# Interface edits in a minibinder against an archaeal ribosomal subunit interface protein

The site on this archaeal ribosomal subunit interface protein posed a problem of mixed chemistry. Its helices presented aliphatic and aromatic side chains close to lysines, aspartate and serines, so a binder had to cover nonpolar surface without burying polar groups unpartnered. All structures and binding effects described here were predicted by computation, with no experimental measurement.

Target sequence: MAETIKLGGNIELIGFSELDGGSMIILKKIVGSYARKFSDSLKDFENLVLELTGQGNELEINAKLIVGGKETPANAKDKNLFVALDTTLKKLEKEIK

Starting minibinder, 82 residues: SNLELVRKRLDELKRKVMEKTDDENILALIDGAREVVQIAIENGESLSQKFLNNIHYGFVYVMEKYGGYFEEALRKLKEAMQ

Computed backbone of the complex, before any changes:
């Protein structure tokens, strides 16, 4: 079962426990910045959940933004973690506008 | 690779990006990469070429929509990473 890492600021990361430390530092900075933006702009921001799945040459990030009990999903696939992350977070941002 | 030069190129890239956009993901990617490089410098450690290539590819992707605006800065960064 995938482990959950809870970051401060109502952020949950599922399936990132085996990610290398350097990539995790970068990921935390990106996700933290977006969560702060959501928290500042969305009155009822509750949670940002990211799940990393996939194998080999294809990673998938499944995201869920929870605002006032309402869930907004987004996902993206790419061989590069940062591309998948960027695509997913930008999809979330577009959908809540 | 010369991590002090990589750090310098990241600082130059950030300045150029800030002149063009305030995109949160682009700035966080640069700041995160700089933090990793800084930690490695302070610890006297190297960073793998695979990791550096992955970061550079991510930069190219997220900056692609600006055409060639960042091309020279990205090229200098790639050279420093090799």
């Amino acid at each position: 079962m995938a482990e959950t890492i809870k970051l401060g600021g109502n952020i949950e990361l599922i399936g990132f426990s085996e990610l290398d430390g350097g990539s995790m530092i970068i990921l935390k900075k990106i996700v933290g910045s977006y969560a702060r933006k959501f928290s500042d702009s969305l009155k009822d921001f509750e949670n940002l959940v990211l799940e990393l799945t996939g194998q080999g040459n294809e990673l998938e990030i499944n995201a869920k933004l929870i605002v006032g009990g309402k869930e907004t999903p987004a996902n993206a696939k790419d061989k590069n973690l940062f591309v998948a992350l960027d695509t997913t977070l930008k999809k979330l941002e577009k959908e809540i506008k | 690779s010369n991590l002090e030069l990589v750090r310098k190129r990241l600082d130059e890239l950030k300045r150029k990006v800030m002149e063009k956009t305030d995109d949160e993901n682009i700035l966080a990617l640069i700041d995160g990469a700089r933090e990793v490089v800084q930690i490695a410098i302070e610890n006297g450690e190297s960073l793998s070429q695979k990791f550096l290539n992955n970061i550079h590819y991510g930069f190219v992707y997220v900056m692609e929509k600006y055409g060639g605006y960042f091309e020279e800065a990205l090229r200098k960064l790639k050279e420093a990473m090799q």

In the starting model, the binder's second helix lay against target Ile25, Ile26, Lys29, Ile30 and Tyr34. Its third helix also touched target Ile26 and extended to Asn80, Val83 and Asp86. A script chose the edits, all in the binder, and each mutant was compared with the parent sequence, meaning the best design up to that point.

## Asp23→Lys and Tyr61→Phe

Predicted affinity decreased sharply with Asp23→Lys and Tyr61→Phe. Binder Asp23, in a loop, had lacked a steady partner, while Tyr61 in helix 3 had touched target Val83 and hydrogen-bonded to Thr87. Phenylalanine lacks the hydroxyl for that bond, but the mutant could not be placed reliably on the target, and neither edit could be singled out.

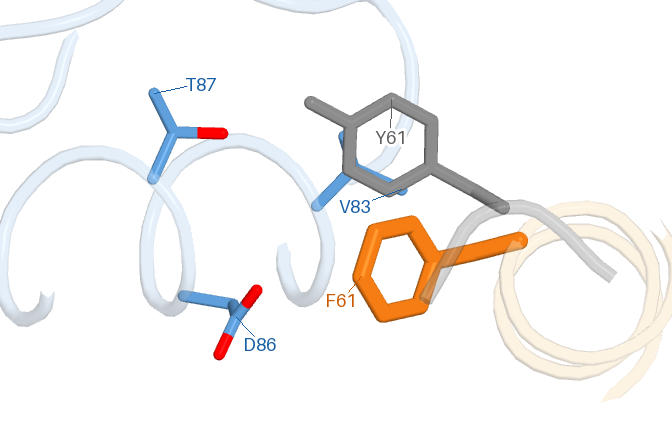
Tyr61→Phe near target Val83, Asp86 and Thr87, with the old side chain gray, the new one orange and target residues blue. The close-ups each come from a single predicted structure, whose polar contacts are dashed; a bond that most other predictions lack is treated as absent in the text.

## Val36→Asp

Val36→Asp made the design much less likely to bind, by the model. This helix 2 valine had rested against target Gly22, Ile25 and Ile26, and with aspartate no dependable bound arrangement emerged. The nonpolar patch probably could not compensate a carboxylate for losing its surrounding water.

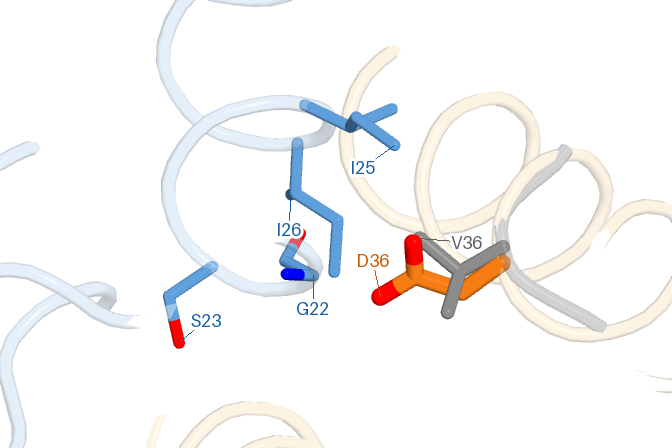
Val36→Asp, laid onto the parent's pose, near target Gly22, Ile25 and Ile26.

## Phe51→Tyr and Tyr57→His

Predicted binding was weaker with Phe51→Tyr and Tyr57→His, both in helix 3. Binder Tyr51 gained a hydrogen bond to the backbone of target Gly22 but lost the phenylalanine's contact with Ile26. Binder His57 only grazed target Asn80 and Val83, which tyrosine had covered. Either loss of packing may have outweighed the new bond.

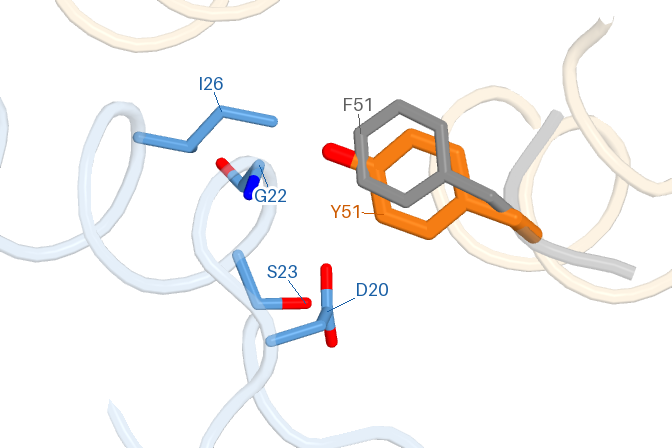
Phe51→Tyr beside target Gly22, Ser23 and Ile26.

## Tyr57→Asn and Phe59→Leu

The modelled interface improved with Tyr57→Asn and Phe59→Leu in helix 3. Binder Asn57 retained only a marginal contact with target Asn80 and none with Val83, while position 59 had no steady partner before or after. The contacts did not explain the gain. Both edits were carried forward.

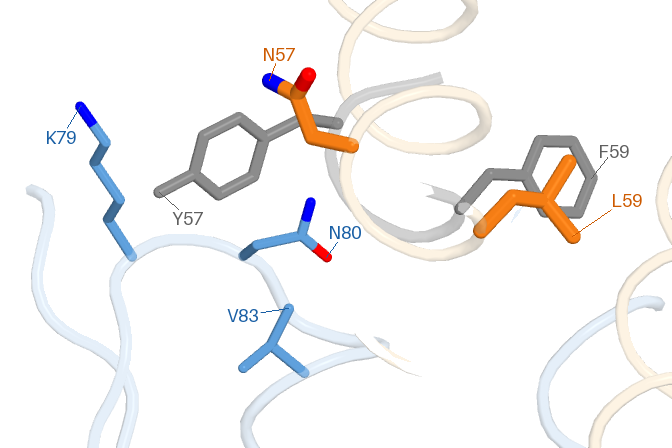
Tyr57→Asn and Phe59→Leu with target Lys79, Asn80 and Val83.

## Glu35→Gln and Val36→Trp

Glu35→Gln with Val36→Trp, in helix 2, greatly decreased predicted affinity. The salt bridge from binder position 35 to target Lys29 became a hydrogen bond. Binder Trp36 reached target Gly21 but left Ile26, and contacts elsewhere rearranged. Lost charge pairing and an oversized ring were both plausible causes.

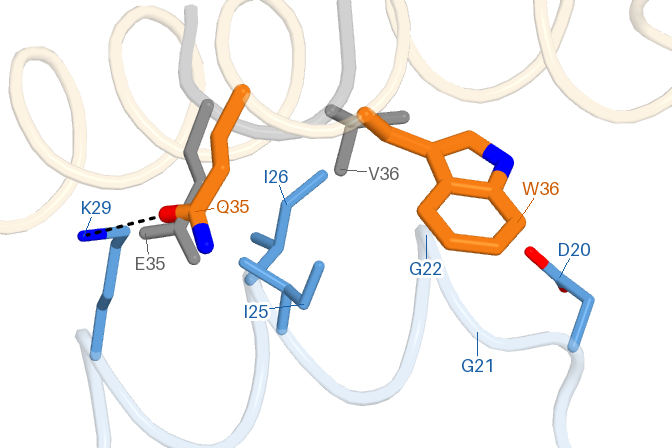
Glu35→Gln and Val36→Trp near target Gly21, Gly22, Ile25, Ile26 and Lys29.

## Ala28→Asp and Lys50→Ser

Predicted binding was essentially unchanged by Ala28→Asp and Lys50→Ser, so the parent sequence stood. In helix 2, binder Asp28 kept alanine's contacts with target Lys29 and Ile30 and added a hydrogen bond to Ser33. Position 50 in helix 3 stayed out of contact. Binder Leu29 and Val36 lost target Ile30 and Ile26, respectively, perhaps offsetting the added bond.

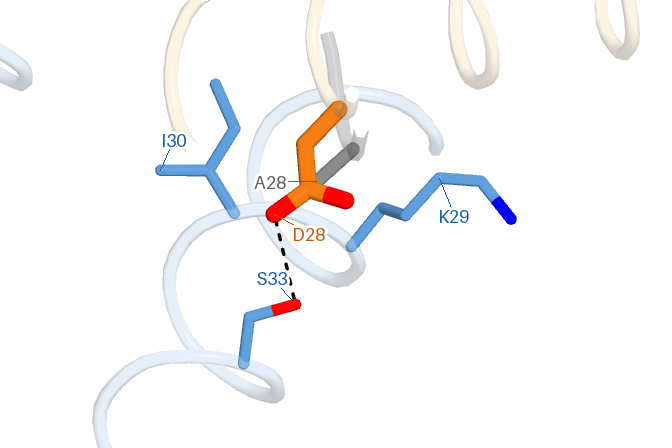
Ala28→Asp beside target Lys29, Ile30 and Ser33.

## Asp31→Gln and Ile55→Met

With Asp31→Gln and Ile55→Met, the modelled interface deteriorated. In helix 2, binder Gln31 lost aspartate's contact with target Lys29, possibly along with some electrostatic attraction. In helix 3, Met55 touched target Ile26 as isoleucine had. Binder Leu29 also parted from target Phe82, suggesting a looser fit.

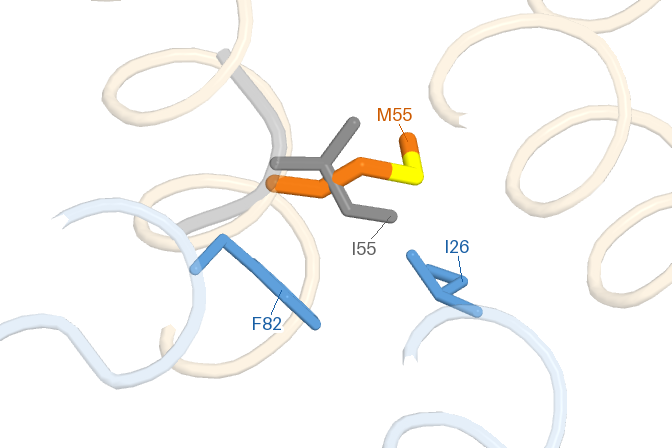
Ile55→Met with target Ile26 and Phe82.

## Asn25→Phe

The single edit Asn25→Phe increased predicted affinity and entered the parent sequence. This helix 2 asparagine had touched target Tyr34 and hydrogen-bonded to Asp86. Phenylalanine gave up that bond but nestled among target Ile30, Tyr34, Phe82, Leu85, Asp86 and Leu89, while neighboring binder Glu24 gained contact with target Ser33 and Tyr34. Filling this largely hydrophobic pocket appeared to be worth more than the polar bond.

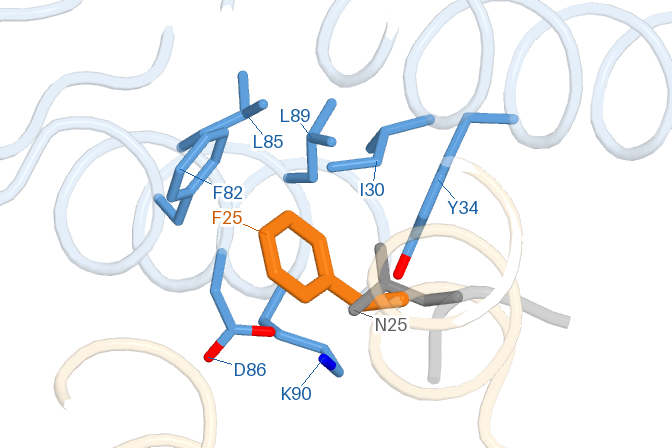
Asn25→Phe among target Ile30, Tyr34, Phe82, Leu85, Asp86 and Leu89.

## Glu24→Val and Tyr61→Lys

Glu24→Val and Tyr61→Lys gave stronger predicted binding, and both were kept. In helix 2, binder Val24 lost glutamate's hydrogen bond to target Ser33 but still lay against Ser33, Tyr34 and Lys37. In helix 3, Lys61 preserved the contact with target Val83, which binder Val62 now shared. A compact nonpolar group may have suited the surface around target Tyr34, although the two edits were not tested separately.

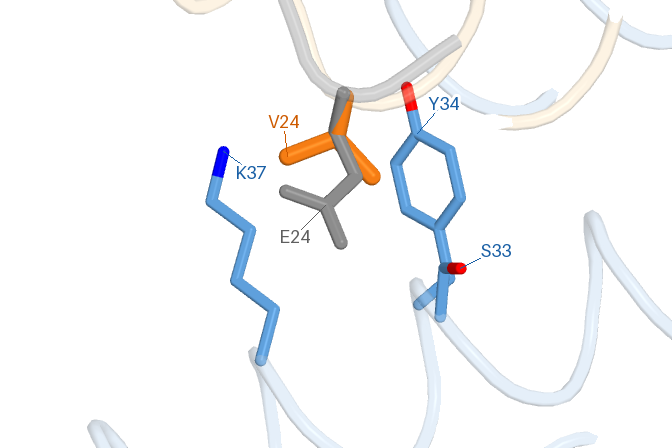
Glu24→Val beside target Ser33, Tyr34 and Lys37.

## Asp23→Leu and Phe25→Trp

The modelled interface deteriorated severely after Asp23→Leu and Phe25→Trp. In this parent sequence, loop residue Asp23 formed a salt bridge with target Lys90, despite lying near the like charge of target Asp86. Leucine made no steady contact. Binder Trp25 left the pocket and touched only target Lys90, suggesting that its ring was too large.

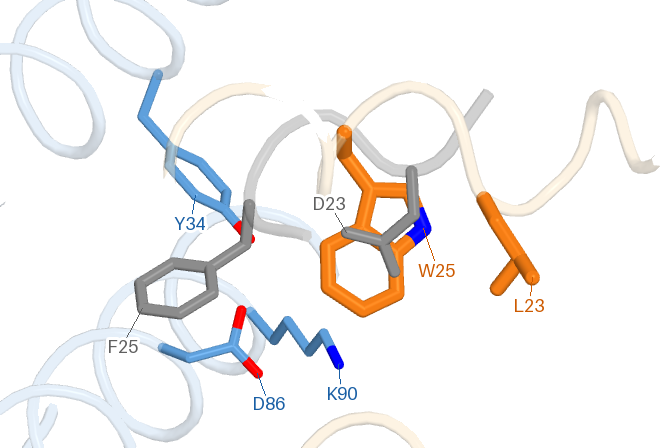
Asp23→Leu and Phe25→Trp near target Tyr34, Asp86 and Lys90, with the old binder laid onto the new pose.

## Asn57→Thr and Gly58→Met

The mutant carrying Asn57→Thr and Gly58→Met in helix 3 was less likely to bind, by the model. Binder Thr57 had no steady partner, whereas Met58 pressed against target Asn80, Phe82 and Val83, a surface that glycine had scarcely reached. However, binder Asn54 lost its backbone hydrogen bond with target Asn80, and binder Leu29 lost target Phe82. The added bulk may have displaced existing interactions.

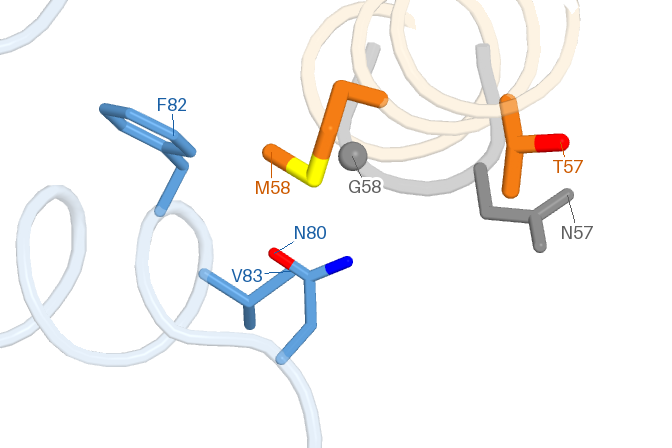
Asn57→Thr and Gly58→Met with target Asn80, Phe82 and Val83.

## Phe25→Glu and Lys76→Glu

Predicted affinity decreased with Phe25→Glu and Lys76→Glu. Of the ring's target partners, binder Glu25 kept only Ile30 and Asp86, the latter also negatively charged. Position 76 in helix 4 had no steady contact in either form, so lost packing and repulsion at the pocket were the likelier explanation.

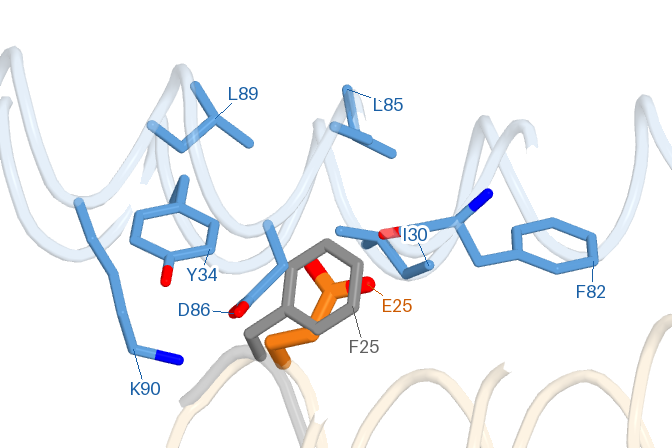
Phe25→Glu among target Ile30, Tyr34, Phe82, Asp86 and Leu89.

## Asp23→Phe and Phe25→Trp

Asp23→Phe with Phe25→Trp made predicted binding far weaker. The binder loop again lost its salt bridge to target Lys90. Binder Trp25 touched target Tyr34 and Asp86 but missed Ile30, Phe82, Leu85 and Leu89. This again suggested a poor fit, although tryptophan was not tested with binder Asp23 intact.

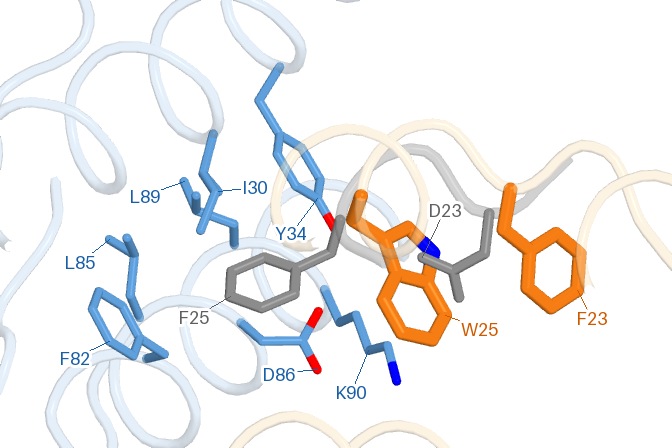
Asp23→Phe and Phe25→Trp near target Tyr34, Phe82, Asp86 and Lys90.

## Leu29→Phe and Asn57→Tyr

Leu29→Phe and Asn57→Tyr left predicted affinity about the same and were not retained. In helix 2, binder Phe29 added target Ile26 and Ile30 to leucine's contact with Phe82. In helix 3, Tyr57 lay against target Lys79 and Asn80, while binder Val62 lost target Val83. Broader contact brought no clear net benefit.

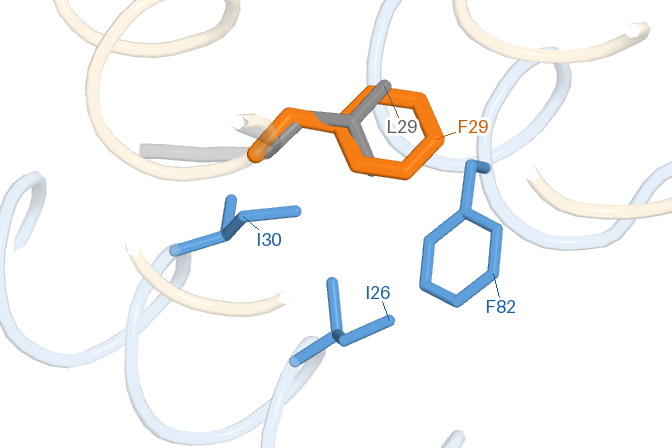
Leu29→Phe beside target Ile26, Ile30 and Phe82.

## Gly32→Arg and Ala33→Tyr

By the model, binding was much less likely with Gly32→Arg and Ala33→Tyr. Both small helix 2 residues had lightly brushed target Ile26, and the glycine also Ile25 and Lys29. Neither replacement made a firm contact. The binder shifted, and its Val24 and Phe25 lost contacts, probably because the helix had little room for large side chains here.

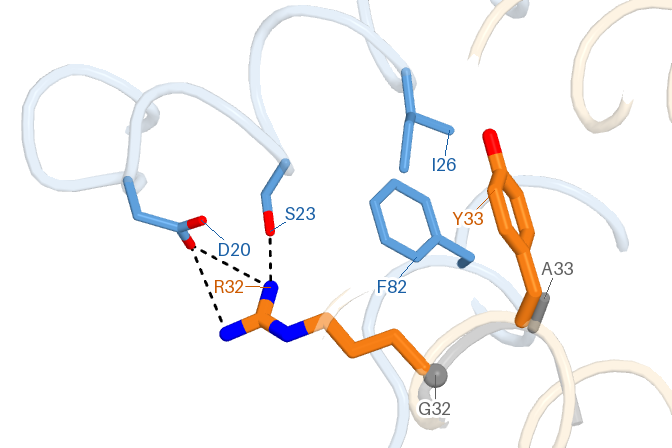
Gly32→Arg and Ala33→Tyr near target Asp20, Ser23, Ile26 and Phe82, with the old binder laid onto the new pose.

## Gly32→Met and Phe51→His

A large decrease in predicted affinity followed Gly32→Met and Phe51→His. No trustworthy complex was obtained, so the new contacts were unknown. Methionine may have crowded the approach of helix 2, and histidine in helix 3 offered a more polar ring where phenylalanine had covered target Gly22 and Ile26.

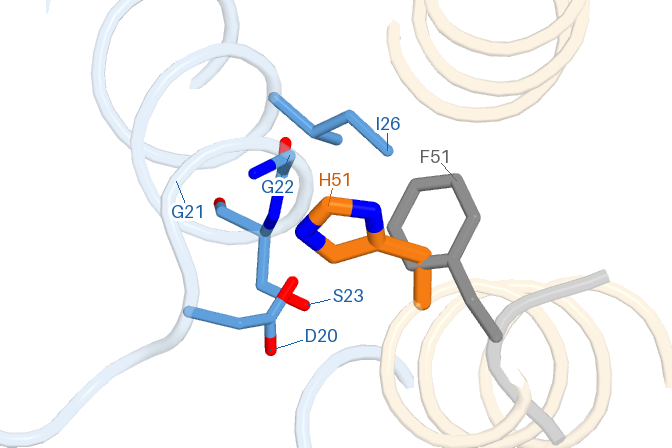
Phe51→His, laid onto the parent's pose, near target Gly22, Ser23 and Ile26.

## Asp23→Asn and Leu29→Pro

Asp23→Asn and Leu29→Pro caused the modelled interface to deteriorate greatly. Binder Asn23 could not keep the salt bridge to target Lys90, and binder Pro29 touched target Ile30 instead of Phe82. Proline lacks a backbone hydrogen-bond donor and may have distorted helix 2, consistent with the altered contacts of binder Val24 and Phe25.

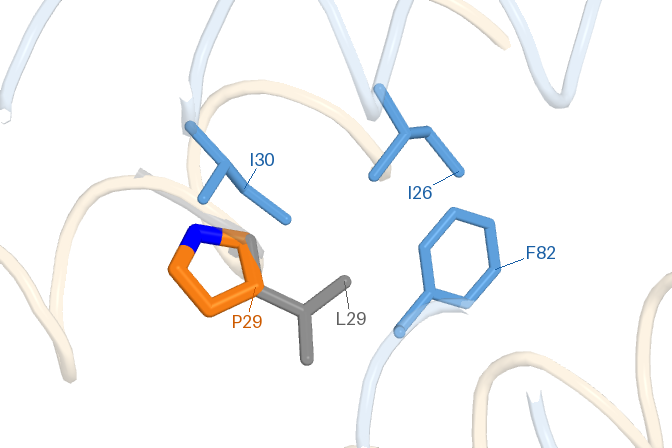
Leu29→Pro with target Ile26, Ile30 and Phe82.

## The resulting design

The best design overall carried Glu24→Val, Asn25→Phe, Tyr57→Asn, Phe59→Leu and Tyr61→Lys. Its predicted binding was far stronger than that of the starting design, and its interface was modelled with confidence.

Final sequence: SNLELVRKRLDELKRKVMEKTDDVFILALIDGAREVVQIAIENGESLSQKFLNNIHNGLVKVMEKYGGYFEEALRKLKEAMQ

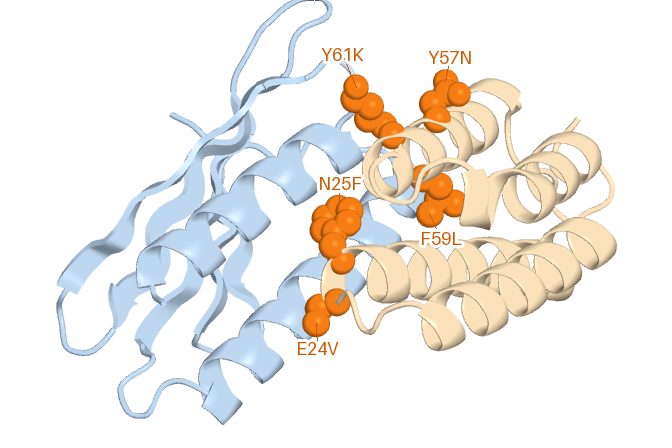
The whole final complex, with the target pale blue, the binder pale orange and side chains that differ from the start as orange spheres.

## What the predictions favored

The clearest preference was for phenylalanine at binder position 25, in the pocket lined by target Ile30, Tyr34, Phe82, Leu85 and Leu89. Nonpolar side chains carried most of the remaining interface: binder Val24 met target Tyr34, binder Leu29 met target Phe82, binder Val62 met target Val83, and binder Val36, Phe51 and Ile55 gathered around target Ile26. The favored design also kept salt bridges from binder Asp23 and Glu35 to target Lys90 and Lys29, respectively, and hydrogen bonds from binder Asn54 to target Asn80. It did not need aromatic rings at binder positions 57 or 61.

The predictions disfavored aspartate at binder position 36. With the lesser certainty of paired edits, they also argued against glutamate at 25, tryptophan at 25 or 36, more polar rings at 51, proline at 29, bulk at 32, 33 or 58, and loss of either salt bridge. Overall, they favored hydrophobic side chains sized to the available space, small residues where the helices approached the target, and acidic partners for the target's flanking lysines.